Mutating an antibody against a PadR domain

A tryptophan on a strand of the target stands out at this site, next to a helix bearing a tyrosine and a cluster of arginines. The target is a PadR N-terminal domain-containing transcription regulator from the Terrabacteria group, and the binder is an antibody Fv.

Target sequence: MEYCVLATIGDGEMYGLDIANGLQRRGLLTSEGTLYPLLARLRRNGLVKTSWRESSQGAPRRYYTLTESGQQSLAAFAEVWETFSASVTDTLNSTTGGTP

Starting antibody: VH: EVQLQQSGPELVQPGASVKISCKTSGYNDDFDGIHWVKQSHGKSLEWIGGILIESGKASYKQSFKDKATLTVDKSSSTAYMELNSLTSEDSAVYYCATWDGDYWGQGTLVTVSA VL: DILLTQSPAILSVSPGERVSFSCRASQSIGEFLHWFQQRINGSPRLLIEYASVLASGIPSRFSGSGSGTDFTLTINSVESEDIADYYCQQVYGYSGTFGSGTKLEIK

All structures and binding changes here come from computer prediction rather than laboratory measurement. Numbering is sequential along each chain and follows no antibody scheme. The target's tryptophan is thus Trp52, and its helix carries Tyr36, Pro37, Ala40, Arg41, Arg43 and Arg44. Each design is made from and compared with the best so far, called the reference.

What does light-chain L54S do to the starting antibody?

Prediction: The computed effect is neutral, and the starting antibody remains the reference. Leucine and serine at this CDR-L2 position both only graze target Arg44, which probably explains why size and polarity matter so little.

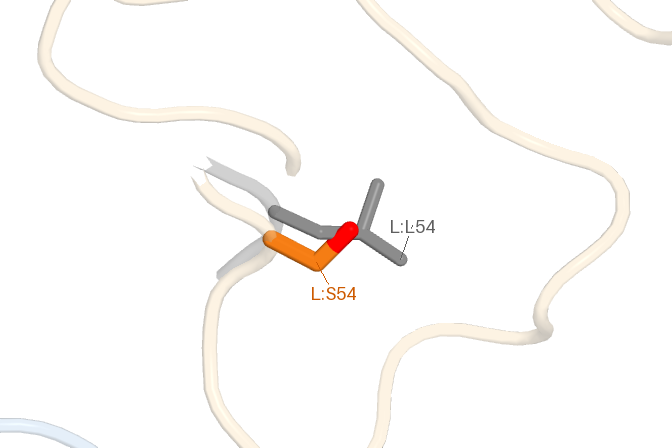
Light-chain L54S, with the old side chain gray and the new one orange; target residues, blue in close-ups, are too distant to appear here. Throughout, dashed lines are the polar contacts of just the one model drawn; the text goes by what most predictions agree on, which may be fewer bonds.

How does heavy-chain S55D fare?

Prediction: The mutation is computed to be unfavorable and is dropped. The CDR-H2 serine lies at the fringe of target Glu54, so an aspartate could bring two negative charges together. That repulsion is an inference, since the mutant cannot be placed reliably on the target.

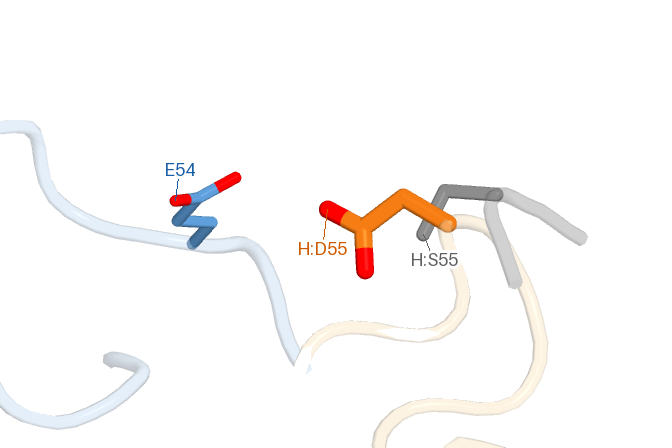
Heavy-chain S55D beside target Glu54.

What follows from heavy-chain K57R/light-chain E49M?

Prediction: Predicted affinity is lower, and the reference stands. Heavy-chain Lys57 rests against target Glu54. Light-chain Glu49, a framework residue, touches target Ala40 and forms salt bridges with Arg43 and Arg44. The mutant's binding geometry is uncertain. Arginine preserves a charge whereas methionine removes one, making lost salt bridges the likelier cause, though the mutations are not tested separately.

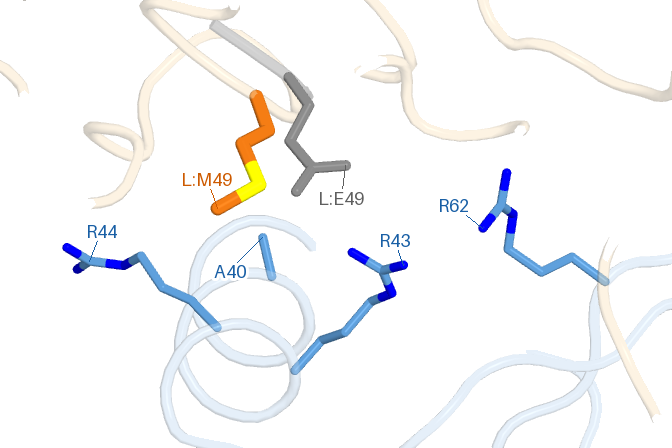
Light-chain E49M with target Ala40, Arg43, Arg44 and Arg62.

What is the effect of light-chain F32H/G93T?

Prediction: The predicted effect is positive, and this design becomes the reference. In CDR-L1, histidine lies against target Tyr36 as phenylalanine did, offering a smaller, more polar ring. Position 93 in CDR-L3 has no lasting target contact either way, although threonine may stiffen the loop. The contacts do not explain the gain, and neither mutation can claim it alone.

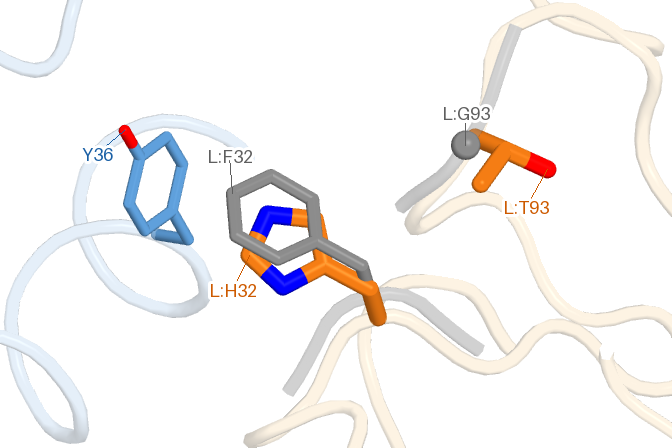
Light-chain F32H/G93T with target Tyr36.

How does heavy-chain D100Q compare with this reference?

Prediction: It is computed to be unfavorable and is not kept. Asp100 in CDR-H3 forms salt bridges with target Arg43 and Arg62. Glutamine still touches target Arg43 and makes a hydrogen bond to Thr50, but a neutral amide seems a poor substitute for an acid between arginines.

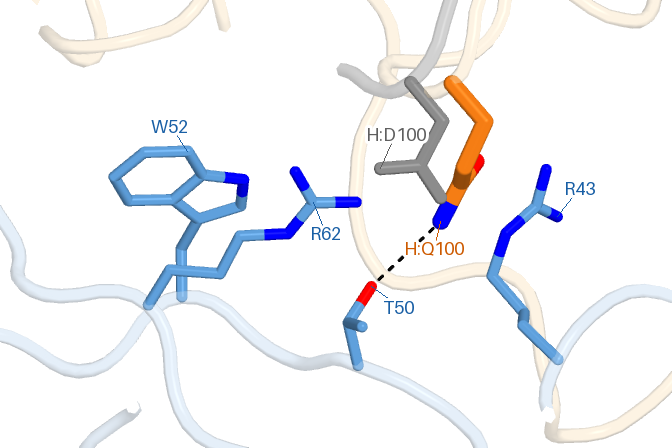
Heavy-chain D100Q among target Arg43, Thr50, Trp52 and Arg62.

What happens with heavy-chain L52Q/light-chain S56P?

Prediction: Predicted affinity is much lower, so both are discarded. Heavy-chain Leu52 in CDR-H2 nestles against target Trp52, Arg53, Glu54 and Pro60, while light-chain Ser56 only brushes target Arg44. No dependable complex emerges for the mutant. Glutamine may be too polar for the leucine's place, and proline may distort CDR-L2.

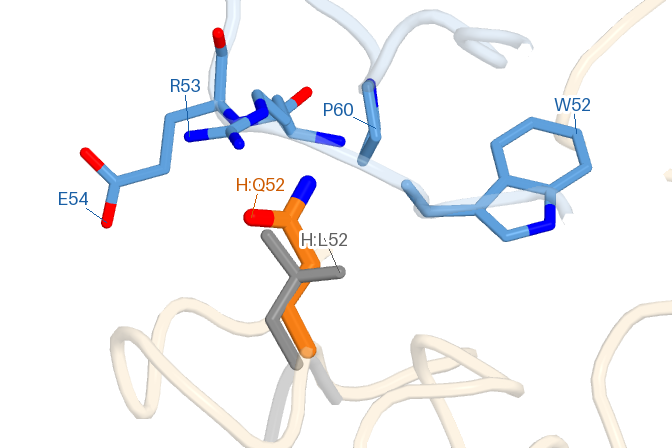
Heavy-chain L52Q, overlaid on the reference's pose, with target Trp52, Arg53, Glu54 and Pro60.

What about heavy-chain L52M/D100Q?

Prediction: The predicted effect is strongly negative, leaving the reference unchanged. This design replaces both the leucine beside target Trp52 and the acid paired with target Arg43 and Arg62, and its own contacts are unresolved. Since D100Q alone costs less, methionine appears to add a penalty, perhaps because its flexible, unbranched chain fits less snugly.

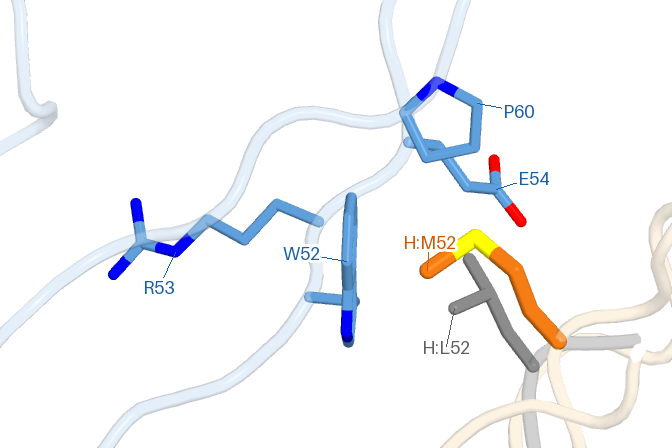
Heavy-chain L52M near target Trp52, Arg53, Glu54 and Pro60.

How does heavy-chain L52I/light-chain V53A turn out?

Prediction: The pair is computed to be highly unfavorable and is set aside. Light-chain Val53 covers target Pro37, Ala40 and Arg41, and alanine would fill less of that space. Isoleucine shifts the branch point of the heavy-chain side chain facing target Trp52. Either could spoil the fit, but there is no trustworthy mutant structure to consult.

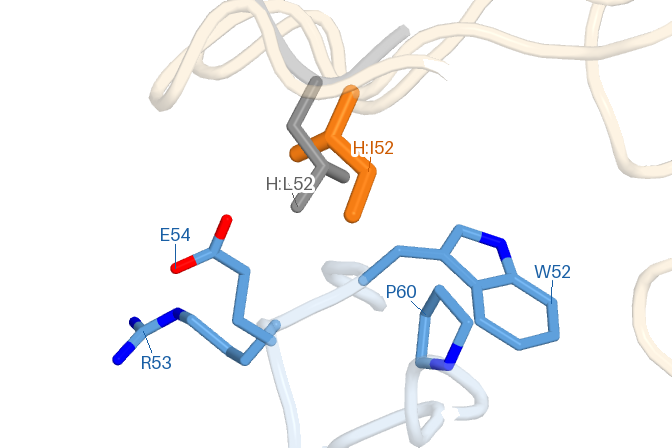
Heavy-chain L52I with target Trp52, Arg53, Glu54 and Pro60.

What comes of heavy-chain D100F/light-chain Y94H?

Prediction: Predicted affinity is far lower, and neither is retained. Phenylalanine cannot reproduce the aspartate's salt bridges to target Arg43 and Arg62. Histidine offers a smaller ring where light-chain Tyr94 in CDR-L3 meets the target's loop at Ala59 and Pro60. Both losses are plausible causes, though the mutant's placement is uncertain.

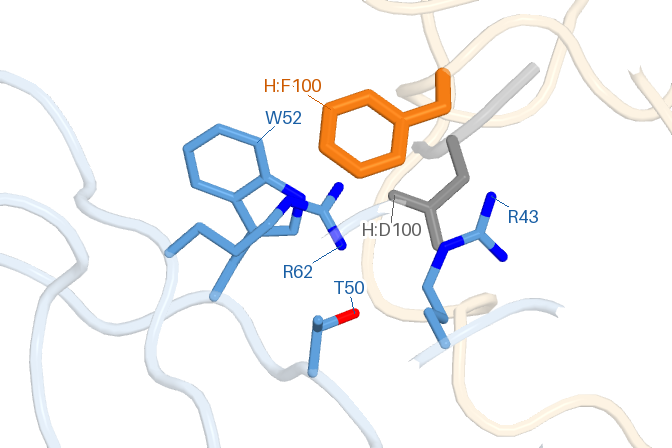
Heavy-chain D100F with target Arg43, Thr50, Trp52 and Arg62.

What does heavy-chain W99A do?

Prediction: Predicted affinity is higher, making this the new reference. Alanine in CDR-H3 touches target Trp52 as the tryptophan did. Heavy-chain Asp32 also settles against target Trp52, recovering a contact seen in the starting antibody. Removing the bulky ring may let the heavy-chain loops sit more comfortably on the strand, so a large residue in contact is not necessarily a useful one.

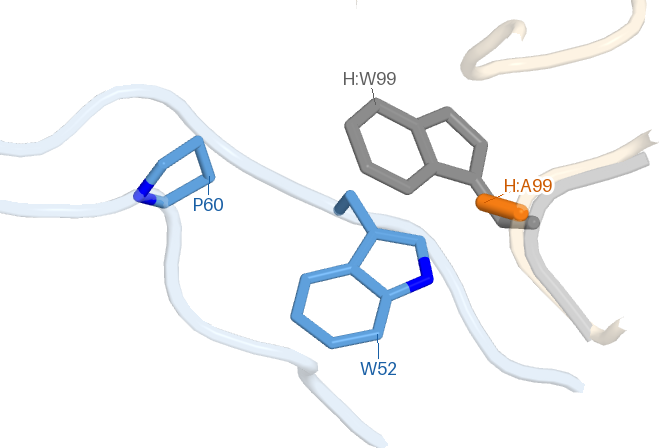
Heavy-chain W99A beside target Trp52 and Pro60.

How does heavy-chain L52F affect binding?

Prediction: The predicted effect is negative, and leucine stays. Both side chains contact target Trp52, Glu54 and Pro60, so the contacts alone do not explain the decline. A flat aromatic ring may match this surface less well than leucine does.

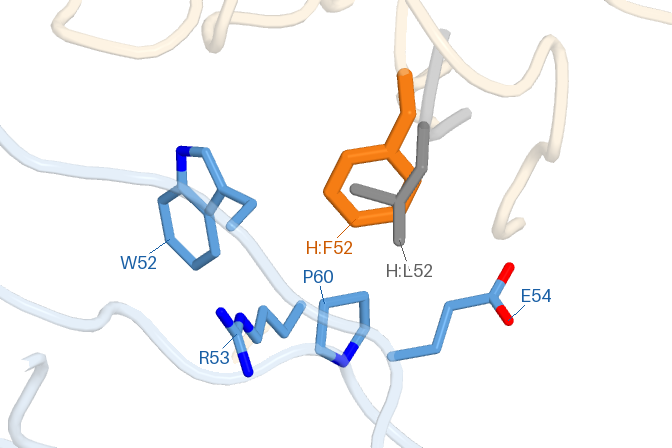
Heavy-chain L52F facing target Trp52, Arg53, Glu54 and Pro60.

What results from heavy-chain F31S/light-chain S52E?

Prediction: The pair is computed to be favorable, and both enter the reference. Light-chain Ser52 scarcely reaches target Pro37, whereas glutamate lies against it and forms a salt bridge with target Arg41. Heavy-chain position 31 in CDR-H1 makes no consistent target contact before or after. The new charge pair is the natural explanation, but a contribution from F31S cannot be excluded.

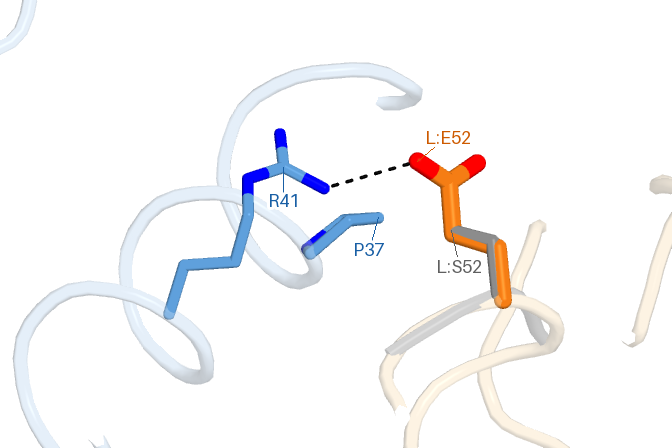
Light-chain S52E with target Pro37 and Arg41.

How does light-chain V53S/Y94V compare?

Prediction: The predicted effect is large and negative, so the reference holds. The binder's Val53 sits on target Pro37, Ala40 and Arg41, and its Tyr94 spans target Trp52, Ala59 and Pro60. The mutant has no convincing bound arrangement. Both replacements are smaller, and serine is polar, so nonpolar packing probably suffers at one or both places.

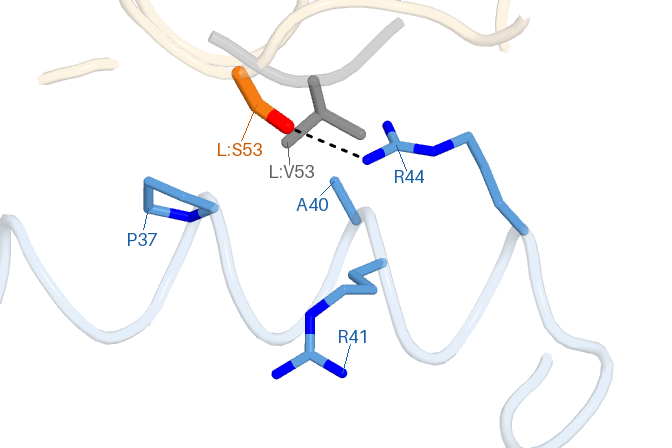
Light-chain V53S near target Pro37, Ala40, Arg41 and Arg44.

What is expected of heavy-chain D30T/light-chain E49W?

Prediction: Predicted affinity is much lower, and the design is dropped. Heavy-chain Asp30 contacts target Lys49, while light-chain Glu49 pairs with target Arg43 and Arg44. The new contacts cannot be assigned with confidence. Each mutation removes an acid beside a basic residue, and tryptophan may also crowd the helix, but their shares of the loss are unknown.

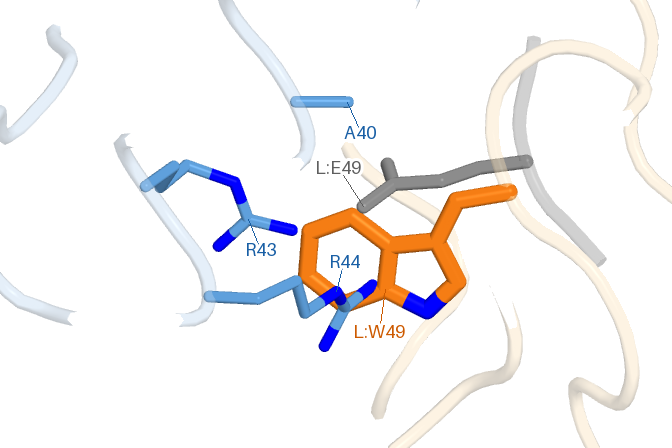
Light-chain E49W, overlaid on the reference's pose, with target Ala40, Arg43 and Arg44.

What does light-chain Y50I change?

Prediction: It is computed to be unfavorable, so tyrosine remains. Isoleucine keeps the contacts with target Tyr36, Pro37 and Ala40 but lacks the tyrosine's hydrogen bond to target Arg62. Light-chain Tyr94 also loses touch with target Ala59. Nonpolar contact alone seems not to replace all that this CDR-L2 tyrosine provides.

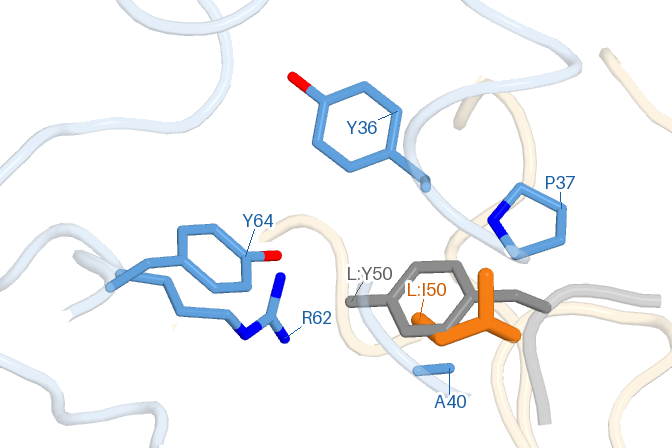
Light-chain Y50I among target Tyr36, Pro37, Ala40, Arg62 and Tyr64.

The best design overall carries heavy-chain F31S/W99A and light-chain F32H/S52E/G93T. Its predicted affinity is far higher than the starting antibody's, although its interface is modelled with only moderate confidence.

Final antibody: VH: EVQLQQSGPELVQPGASVKISCKTSGYNDDSDGIHWVKQSHGKSLEWIGGILIESGKASYKQSFKDKATLTVDKSSSTAYMELNSLTSEDSAVYYCATADGDYWGQGTLVTVSA VL: DILLTQSPAILSVSPGERVSFSCRASQSIGEHLHWFQQRINGSPRLLIEYAEVLASGIPSRFSGSGSGTDFTLTINSVESEDIADYYCQQVYTYSGTFGSGTKLEIK

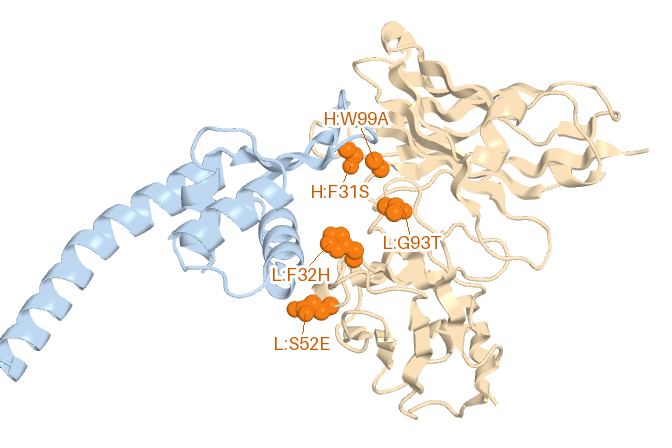
The final complex, with the target pale blue, the binder pale orange and side chains that differ from the start as orange spheres.

Against this target, the predictions favor acids facing the helix's arginines. Light-chain Glu49 and heavy-chain Asp102 pair with target Arg43 and Arg44, heavy-chain Asp100 with target Arg43, and light-chain Glu52 with target Arg41. Of these acids, only Asp100 is tested by itself, and Asp102 is never varied. On the same helix, the predictions favor light-chain Tyr50, a ring that can also hydrogen bond. Paired mutations give more tentative support to a compact nonpolar valine at light-chain 53 and a histidine at light-chain 32.

Around target Trp52 and Pro60, the favored arrangement is leucine at heavy-chain 52, a small alanine at heavy-chain 99 and, less certainly, tyrosine at light-chain 94. The predictions argue against neutralizing the interface acids, placing an acid near target Glu54, shrinking light-chain Val53 or Tyr94, and assuming that another hydrophobic residue can stand in for heavy-chain Leu52.